The starting design is an antibody Fv set against a helix and the neighbouring loops of a bacterial enzyme, 2-C-methyl-D-erythritol 2,4-cyclodiphosphate synthase. Every structure and binding effect here is a computed estimate that experiments would need to confirm.

Target: MADIPPIRIGQGFDVHVFGEGDHVMLGGVRVPHERGVVAHSDGDVALHALCDAILGALALGDIGVHFPPSDERWRGADSLGLLRHCVGLAVDRGWRLGNADITVVCERPKVGPHAALMRERIAGACGVGVDAVSVKATTSEKLGFTGRGEGIAAQAVALLVKA

Starting design: VH: EVQLVQSGAEVKKPGSSVKVSCKASGYNIRYFDMHWVRQAPGQSLEWIGYIHQALGETDYNQKFKNRATLTVDNPTNTAYMELSSLRSEDTAFYYCVNRIFGIQYWGQGTLVTVSS VL: DIQLTQSPSTLSASVGDRVTITCRASESLDEYSGNSLTWFQQKPGKAPKLLMYAVSFLASGVPSRFSGSGSGTEFTLTISSLQPDDFATYYCQQNYDLRWSFGQGTKVEVK

Structure prediction before any mutation:
């Protein structure tokens, strides 16, 4: 009987307020929208949540510990680059991504038309097949800050397996 | 401070190889994409390839795929670009470039001269 | 792979002129991160200097007379009032994926 392989789980949650701009970065994809988000990075709430999930599974804290907002080196940072960095930390410690599940919470923009490309970008950055990456969206039924269109939230779960 | 310091200028004969080093300080290069770029005199910039050591990833411009080898030495925090079967048209400044979350940090450049 | 073509190849201008340089991509870059279109300034005998990144963000220490814009296949670098220090060659670069490419350069020279 095969032993159950060592596994670790992590969870991430991120929020950005809408501001000026003509697009939102989500899952490594530029999604057209009448507003952007306020951020020092590219503001990709889905990728930031996934980074936090991976870091959480490693017990390495969160993205803010690794990439402080006060550090000008991260201004305008590419969140796929942040994701590749976090996956590198896992691989260096003998772990690899098993799968990831991401939920974006917003009334707008619509995520569904872009989800296939988001999955491809995330899978590429993580070194996994596209079937290991799920990207979903939901509204908050016009409740709360997401429902009022004040901002956008994302939640991610990551499973790491011993490599 | 992010700094990239490259090895000194080299003069090589056609058919030989060169290995340019790029020592990083201020961070651990194995967790970032390290790119190599060259510029022949009077010419535009030309991408050679990249390495991400922690992910085990390399990719090369097709022009260099069979001649260039990119490596990283973790203990010394040093990246290397080796170019074999040198020709006179390989005379150029060679740069290591570390992309850290959208911001590019460039080494000072290494002149490689290929002549008889 | 994505090819970048700059225009003009050479531009003659006087101090105080408004200068615009165009970079055209062989395919639309709209589906990529905004961190993907970068501009460099290079003076003779010197290494390229980062000027702008992510289409429109100024690099540290770059004067506000420089601005960038664009999307899709067309991107521009603008110098609102050319200064003596701005006579140089300018390159665009895409890093939308990990396989980088560069424009052929635009030389801005004294009229």
């Amino acid at each position: 009987m095969a032993d159950i392989p060592p596994i670790r789980i992590g969870q991430g949650f991120d929020v950005h307020v809408f501001g000026e701009g003509d697009h939102v970065m989500l899952g490594g994809v530029r999604v057209p929208h009448e507003r952007g988000v306020v951020a020092h990075s590219d503001g990709d709430v889905a990728l930031h949540a996934l980074c936090d999930a991976i870091l959480g599974a490693l017990a390495l804290g969160d993205i803010g510990v690794h990439f402080p907002p006060s550090d000008e080196r991260w201004r305008g940072a590419d969140s796929l680059g942040l994701l590749r960095h976090c996956v590198g930390l896992a691989v260096d410690r003998g772990w690899r991504l098993g799968n990831a599940d991401i939920t974006v919470v917003c009334e707008r923009p619509k995520v569904g038309p872009h989800a296939a490309l988001m999955r491809e970008r995330i899978a590429g950055a993580c070194g996994v097949g596209v079937d290991a990456v799920s990207v979903k969206a939901t509204t908050s039924e016009k409740l709360g800050f997401t429902g009022r269109g004040e901002g956008i939230a994302a939640q991610a779960v990551a499973l790491l397996v011993k490599a | 401070e992010v700094q990239l310091v490259q090895s000194g200028a080299e003069v090589k004969k056609p058919g030989s190889s060169v290995k340019v080093s790029c020592k990083a300080s201020g961070y651990n290069i194995r967790y970032f994409d390290m790119h190599w770029v060259r510029q022949a005199p009077g010419q535009s910039l030309e991408w050679i390839g990249y390495i991400h050591q922690a992910l085990g990833e390399t990719d090369y411009n097709q022009k260099f795929k069979n001649r260039a080898t990119l490596t990283v030495d973790n203990p010394t925090n040093t990246a290397y670009m080796e170019l074999s079967s040198l020709r006179s048209e390989d005379t150029a400044f060679y740069y290591c470039v570390n992309r850290i979350f959208g911001i590019q940090y460039w080494g000072q450049g290494t002149l490689v001269t290929v002549s008889s | 792979d994505i090819q970048l073509t700059q225009s003009p190849s050479t531009l003659s201008a006087s101090v105080g002129d408004r200068v615009t340089i165009t970079c055209r991509a062989s395919e639309s870059l709209d589906e990529y991160s905004g961190n993907s279109l970068t501009w460099f300034q290079q003076k003779p005998g010197k290494a390229p200097k980062l000027l702008m990144y992510a289409v429109s963000f100024l690099a540290s220490g770059v004067p506000s007379r420089f601005s960038g814009s664009g999307s899709g296949t067309e991107f521009t670098l603008t110098i609102s009032s050319l200064q003596p220090d701005d006579f140089a060659t300018y390159y665009c670069q895409q890093n939308y994926d990990l396989r980088w490419s560069f424009g052929q350069g635009t030389k801005v020279e004294v009229k």

Numbering runs sequentially along each chain. Binder residues are marked HC (heavy chain) or LC (light chain), and unmarked residues belong to the target.

HC Tyr31 lies along the target helix at His85, Gly88, Leu89 and Asp92. Salt bridges join HC Arg30 to Asp92, and HC Asp33 and HC Glu57 to Arg84. In CDR-H3, HC Phe101 nestles among Phe67, Trp74, Leu82 and their neighbours, while CDR-L1 reaches Arg121 on another helix. This design is the initial running best, the one each new design is built from and compared with.

## Two sites in CDR-L1

LC Tyr32 rests against Arg121, and LC Gly34 just grazes Met25. Is the prediction a gain, a loss or no change from LC Tyr32→Phe/LC Gly34→Phe? A loss.

The model cannot place this design with confidence, so there are no new contacts to interpret. Removing a hydroxyl and adding a ring come together here, and this result cannot separate their effects.

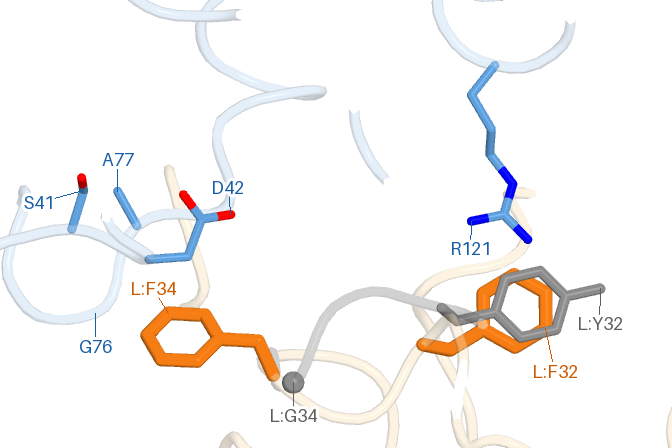
LC Tyr32→Phe/LC Gly34→Phe near Asp42, Ala77 and Arg121, with old side chains in gray, new ones in orange and target residues in blue. These views use one predicted model apiece and draw its polar contacts as dashes; the description keeps to bonds found in a majority of the models.

## LC position 34 alone

Back on the starting design, only the glycine beside Met25 changes. Does LC Gly34→Phe reduce predicted binding to the target? Yes, it reduces it.

Again no reliable pose emerges. In this setting the phenylalanine is enough to do harm, perhaps because the loop, as it sits here, has little room for a ring. The starting design remains the running best.

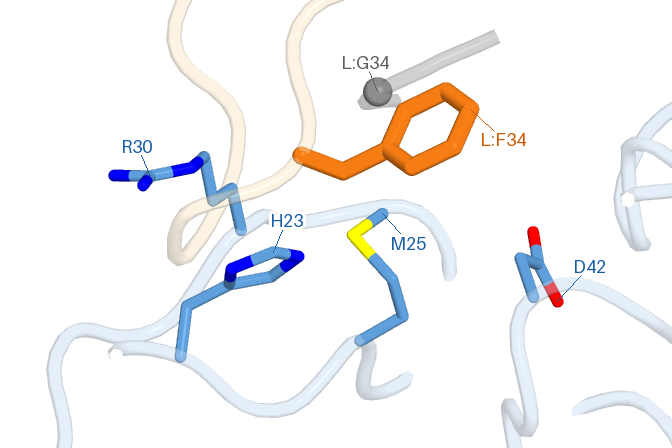
LC Gly34→Phe, laid onto the earlier design's pose, near His23, Met25, Arg30 and Asp42.

## A histidine in CDR-H2

HC His52 makes only glancing contact with Arg84. What's the verdict on HC His52→Phe? Favourable: predicted binding improves.

The new ring packs against Arg84, although LC Asn35 loses its hydrogen bond to the Gly76 backbone. An aromatic face suits arginine's flat, charged tip and its hydrocarbon stem, and phenylalanine probably covers them better than the smaller, more polar histidine. This design becomes the running best.

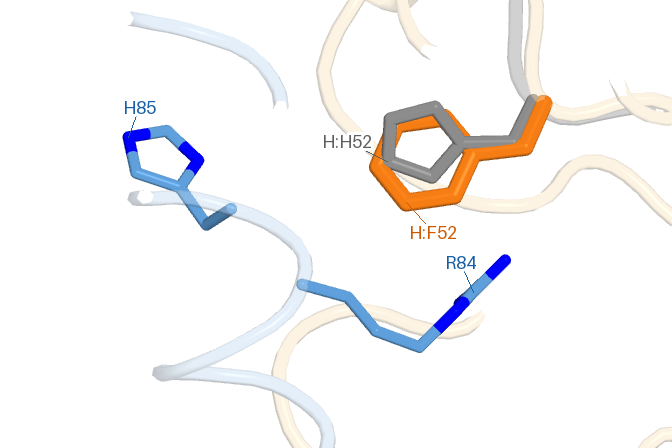
HC His52→Phe beside Arg84 and His85.

## A glutamate in CDR-L1

LC Glu31 hydrogen-bonds to Arg121 through its backbone. Gain, loss or no change from LC Glu31→Gly? Essentially no change in predicted binding.

Glycine makes the same hydrogen bond, which needs no side chain. The glutamate's charge seems to add little in this pose, and the running best keeps it.

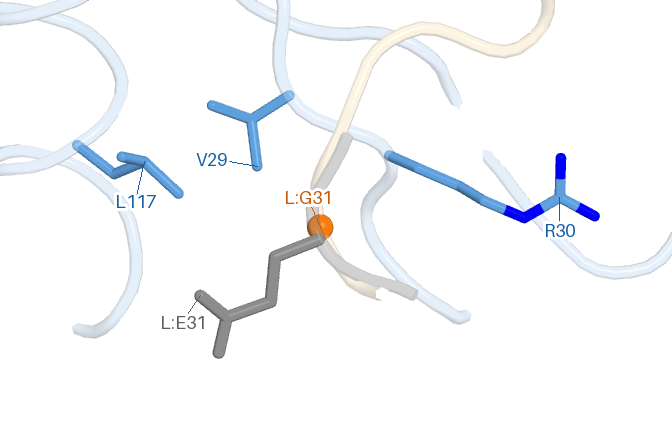
LC Glu31→Gly with Val29, Arg30 and Leu117.

## Across CDR-H1 and CDR-H2

HC Arg30 forms a salt bridge with Asp92, while HC Tyr50 brushes Arg84. Does HC Arg30→His/HC Tyr50→Glu reduce predicted binding? Yes, and by a lot.

The pose becomes too uncertain to read. Histidine is shorter than arginine and mostly uncharged, so it would struggle to keep the salt bridge. The glutamate also adds negative charge to a region that already holds HC Asp33 and HC Glu57. Either could be responsible, and neither is carried forward.

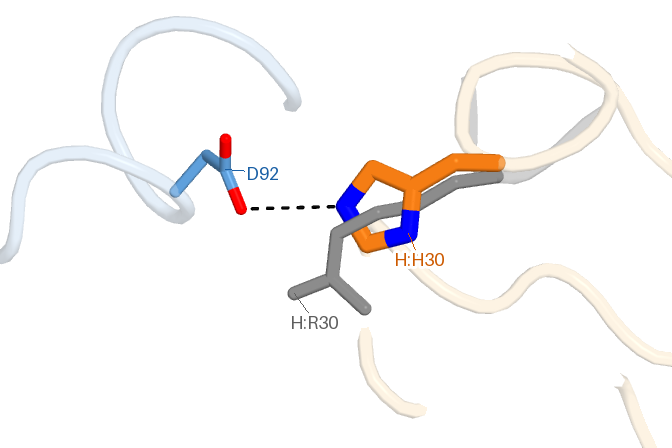
HC Arg30→His beside Asp92.

## A glycine in CDR-H3

HC Gly102 is only just in contact with Asp78. What's the verdict on HC Gly102→Ser? Favourable, with stronger binding predicted.

The serine makes a backbone-to-backbone hydrogen bond with Arg73, and further bonds to the backbones of Arg73, Arg75 and Ala77. A small hydroxyl side chain is well suited to a turn with exposed peptide groups, which likely explains the gain.

The interface also shifts. HC Tyr105 now meets Arg73 and LC Glu31 forms a salt bridge with Arg121, while the bridges from HC Asp33 to Arg84 and HC Arg99 to Asp78 disappear. The serine joins HC Phe52 in the running best.

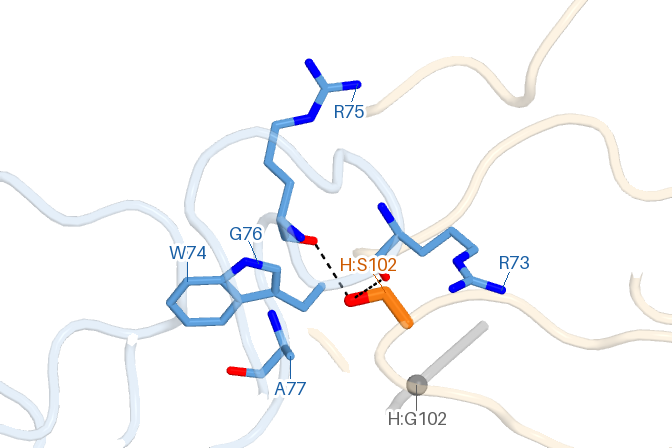
HC Gly102→Ser, with the old binder laid onto the new pose, beside the target stretch from Arg73 to Ala77.

## LC position 32 alone

In the running best, LC Tyr32 now leans on Asp78 and Leu80. Gain, loss or no change from LC Tyr32→Phe? No real change is predicted.

The phenylalanine finds no lasting contact, and LC Tyr53 loses a hydrogen bond to the Glu72 backbone. Those contacts apparently count for little in this arrangement. The tyrosine stays.

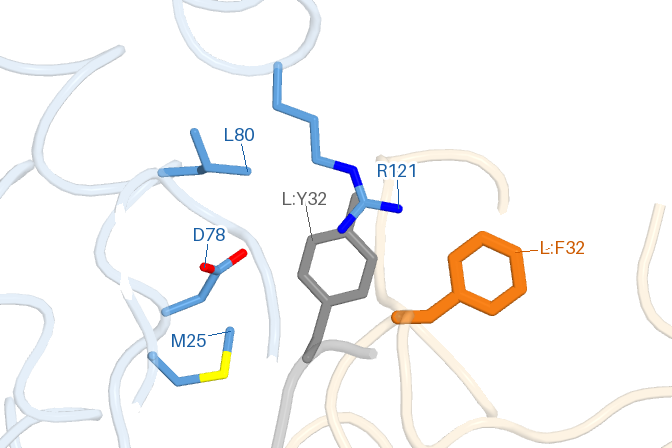
LC Tyr32→Phe near Met25, Asp78, Leu80 and Arg121.

## Across CDR-H2 and CDR-H3

HC Phe52 covers Arg84, and HC Ser102 bonds to the backbone of the turn around Arg75. Does HC Phe52→Gln/HC Ser102→Trp reduce predicted binding? Yes, sharply.

No trustworthy pose is found. Glutamine gives up the aromatic face, and tryptophan puts the largest side chain where a small hydroxyl fitted. Both are plausible causes, but their shares are unknown. The running best is unchanged.

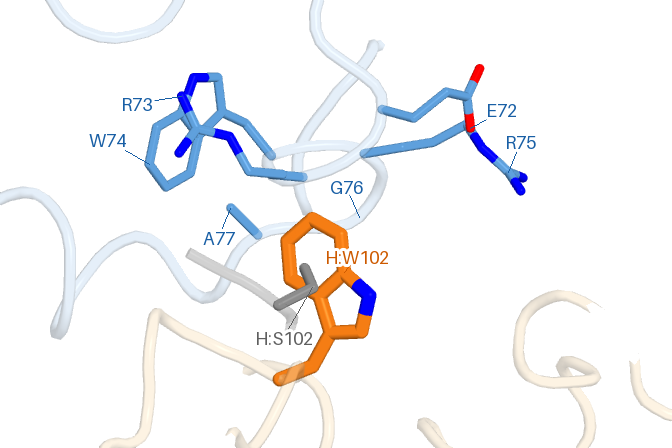
HC Ser102→Trp beside the target stretch from Glu72 to Ala77.

## A leucine in CDR-L2

LC Leu58 sits at the edge of the interface, skimming Arg75. What's the verdict on LC Leu58→Met? Neutral. Predicted binding is about the same.

Methionine stays just as marginal, as one might expect from a similar hydrophobic residue at the rim. A few contacts elsewhere drop out, including the salt bridge from HC Glu57 to Arg84, with no clear cost. The mutation is left behind.

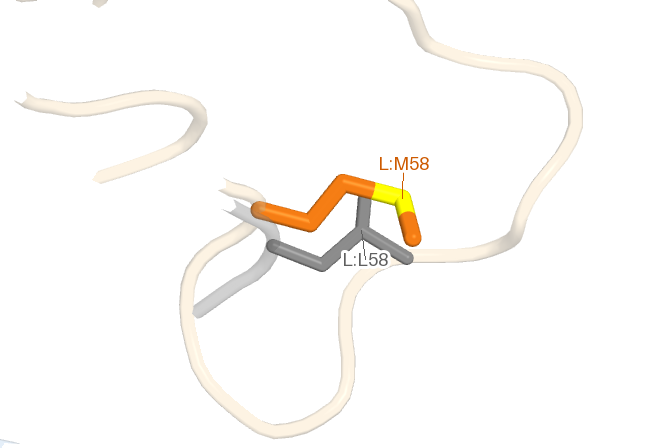
LC Leu58→Met, with no target residue close enough to be drawn.

## An isoleucine in CDR-H3

HC Ile103 lies against Arg73. Gain, loss or no change from HC Ile103→Asn? The prediction shows little change.

Asparagine hydrogen-bonds to the Arg75 backbone, and HC Val2 and HC Gly26 pick up contacts with Arg73. However, HC Ser102 loses several of its bonds, including those to Arg75 and Ala77. This looks like an even trade between neighbours competing for the same backbone, and the isoleucine is kept.

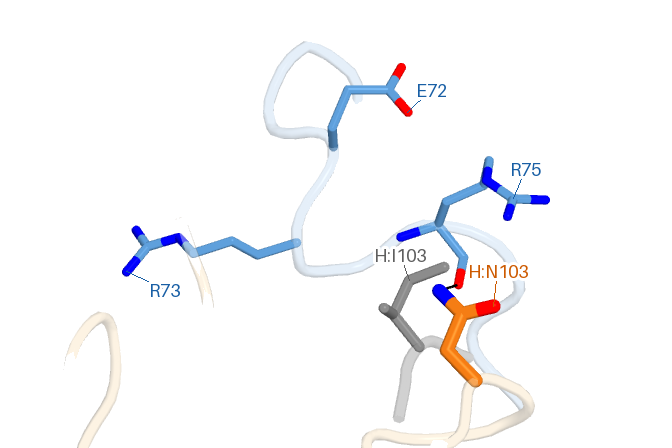
HC Ile103→Asn with Glu72, Arg73 and Arg75.

## A phenylalanine in CDR-L2

LC Phe57 rests on Arg75 and Gly76. Does LC Phe57→Tyr reduce predicted binding? No, it holds.

Tyrosine touches the same residues more lightly, and its hydroxyl gains no hydrogen bond to the target. Elsewhere, LC Asp30 gains a backbone hydrogen bond to the target's Arg30, while HC Tyr105 leaves Arg73. The site seems to tolerate either ring, and the running best retains phenylalanine.

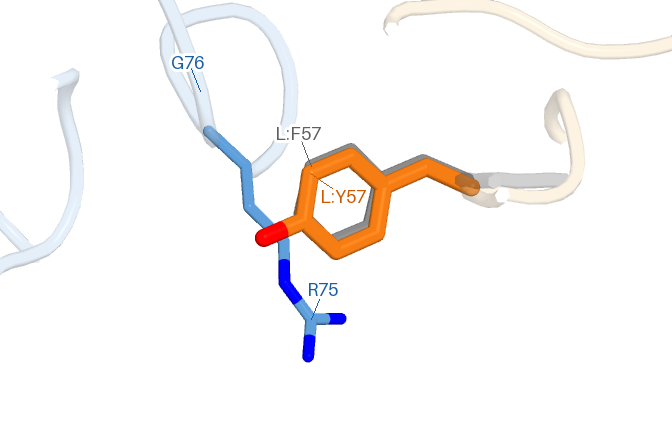
LC Phe57→Tyr beside Arg75 and Gly76.

## A tyrosine in CDR-H1

HC Tyr31 spans His85, Gly88, Leu89 and Asp92, with a hydrogen bond to Asp92 and another from its backbone to His85. What's the verdict on HC Tyr31→Lys? Unfavourable, with weaker binding predicted.

Lysine still reaches His85, Gly88 and Leu89, and even forms a salt bridge with Asp92. But the bond to His85 goes, and HC Ala54 and HC Leu55 come away from Gly88. Glycine leaves a flat patch on a helix, and a broad ring probably covers it better than a thin, flexible chain. The tyrosine stays.

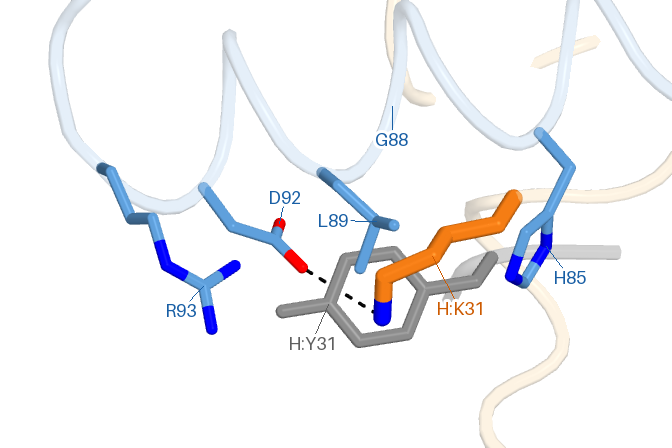
HC Tyr31→Lys along His85, Gly88, Leu89 and Asp92.

## HC position 52 alone

The ring of HC Phe52 sits against Arg84. Gain, loss or no change from HC Phe52→Leu? A predicted loss.

Leucine holds no consistent contact with the target, and nearby contacts with His85 and Gly88 slip too. Taken with the histidine result, this suggests that the site wants a flat, nonpolar ring with enough reach, and that hydrophobicity alone is insufficient. Phenylalanine is kept.

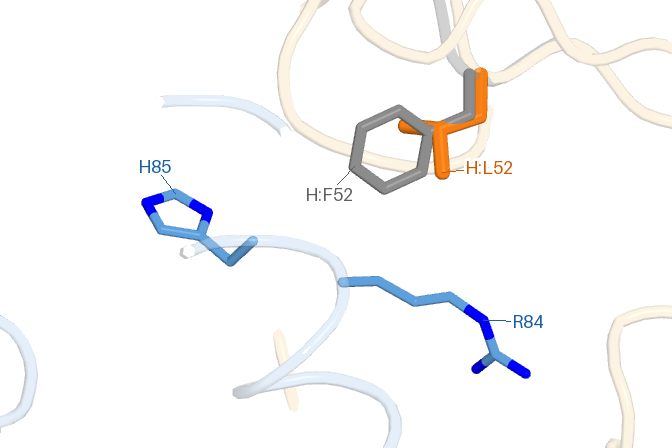
HC Phe52→Leu beside Arg84 and His85.

## A leucine in CDR-H2

HC Leu55 fits against Arg84, Val87 and Gly88. Does HC Leu55→Phe reduce predicted binding? Yes, it does.

The ring keeps Arg84 and Val87, leaves Gly88, and extends to Val91, Ala125 and Cys126. Across the interface, LC Glu31 and LC Tyr32 lose packing against Arg121 and Leu80. The extra bulk may nudge the whole binder out of position, though the local contacts do not explain the loss. Leucine stays.

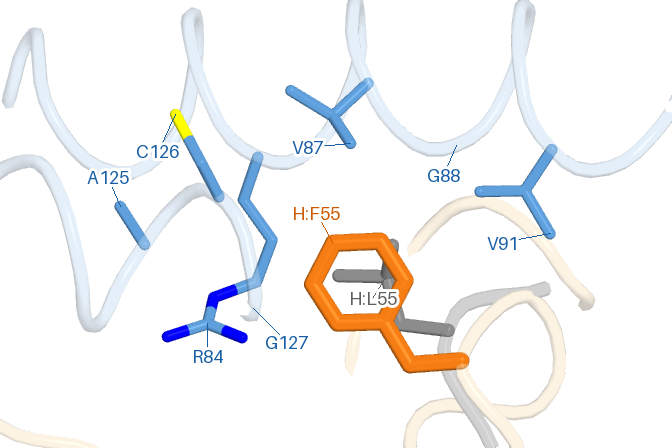
HC Leu55→Phe among Arg84, Val87, Val91, Ala125 and Cys126.

## One site on each chain

HC Ala54 touches Gly88, and LC Gly34 now has no stable contact with the target. What's the verdict on HC Ala54→Pro/LC Gly34→Phe? Strongly favourable: predicted binding improves by a large margin.

Proline contacts both Gly88 and Val91, and its ring may stiffen CDR-H2. The phenylalanine packs against Met25, Asp42, Ala77 and Asp78, filling space that glycine left empty. HC Asp33 regains its salt bridge with Arg84, HC Leu55 moves off Arg84 and Gly88 toward Gly127, and LC Tyr32 reaches Val29.

The same phenylalanine hurt the starting design. The proline, the earlier HC mutations or both may have made room for it. Proline is never tested alone, so the credit belongs to the pair, and both enter the running best.

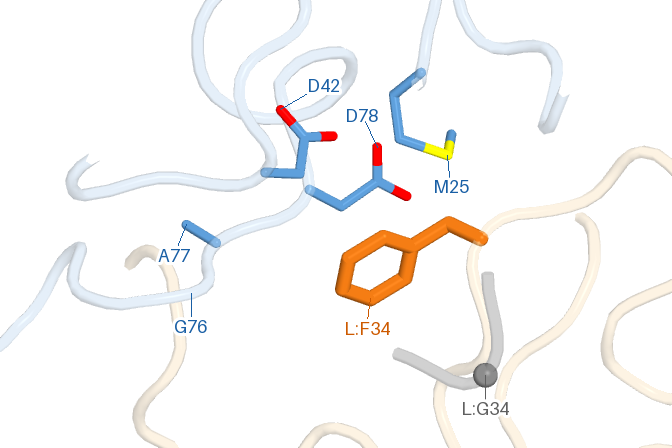
LC Gly34→Phe, with the old binder laid onto the new pose, near Met25, Asp42, Ala77 and Asp78.

## The aromatic pair in CDR-L1

LC Tyr32 now packs against Val29 and His114, and its backbone hydrogen-bonds to the target's Arg30 and Arg121. LC Phe34 sits among Met25, Asp42, Ala77 and Asp78. Gain, loss or no change from LC Tyr32→Phe/LC Phe34→Leu? The model predicts a loss.

LC Phe32 touches only Arg121, and LC Leu34 only His23. Hydrogen bonds from LC Ser33 to Arg121 and from LC Tyr53 to the Arg75 backbone vanish as well. Leucine may fill the site poorly, but the tyrosine mutation, neutral earlier, could also matter in this new arrangement. Neither is kept.

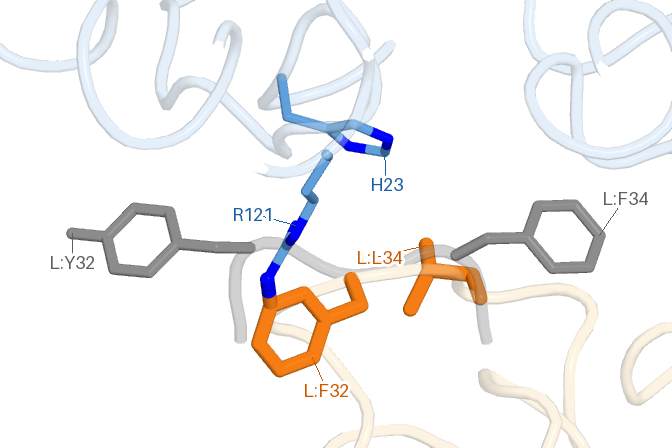
LC Tyr32→Phe/LC Phe34→Leu, with the old binder laid onto the new pose, near His23 and Arg121.

## What this target wants

The best design overall carries HC His52→Phe/HC Ala54→Pro/HC Gly102→Ser/LC Gly34→Phe. It is predicted to bind far better than the start, and its interface is modelled with confidence.

Final design: VH: EVQLVQSGAEVKKPGSSVKVSCKASGYNIRYFDMHWVRQAPGQSLEWIGYIFQPLGETDYNQKFKNRATLTVDNPTNTAYMELSSLRSEDTAFYYCVNRIFSIQYWGQGTLVTVSS VL: DIQLTQSPSTLSASVGDRVTITCRASESLDEYSFNSLTWFQQKPGKAPKLLMYAVSFLASGVPSRFSGSGSGTEFTLTISSLQPDDFATYYCQQNYDLRWSFGQGTKVEVK

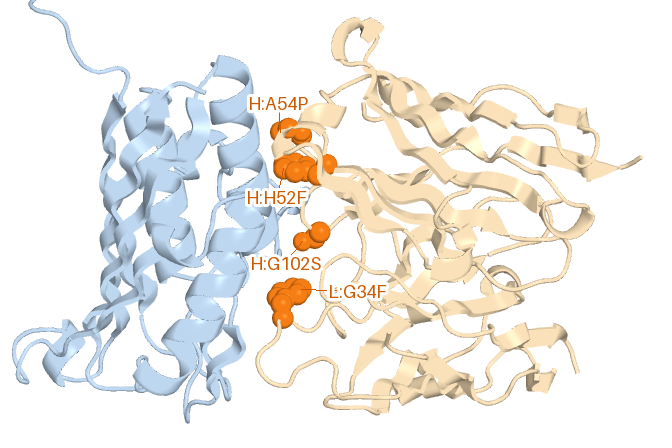
The whole final complex, with the target in pale blue, the binder in pale orange and side chains that differ from the start as orange spheres.

Along the helix from Arg84 to Asp92, the predictions favour flat rings: HC Tyr31 over Gly88 and HC Phe52 against Arg84. Beside them sit compact hydrophobic residues, HC Pro54 and HC Leu55. Salt bridges from HC Arg30 to Asp92, and from HC Asp33 and HC Glu57 to Arg84, frame this patch.

At the turn from Arg73 to Ala77, they favour a small hydrogen-bonding residue, HC Ser102, next to HC Phe101, which packs among Phe67, Trp74 and Leu82 and is never mutated here. On the light chain they favour LC Tyr32 with LC Phe34, though that phenylalanine succeeds only alongside the HC mutations. LC positions 31, 57 and 58 and HC position 103 tolerate the swaps tried, without gain.

The predictions argue against trading the helix-facing rings for lysine or leucine, and against enlarging HC Leu55 to phenylalanine. The largest losses come from paired mutations, one removing HC Arg30 while adding an acid near Arg84, the other removing HC Phe52 while putting tryptophan at HC position 102. An extra contact or salt bridge is no guarantee of better predicted binding if the rest of the interface loosens.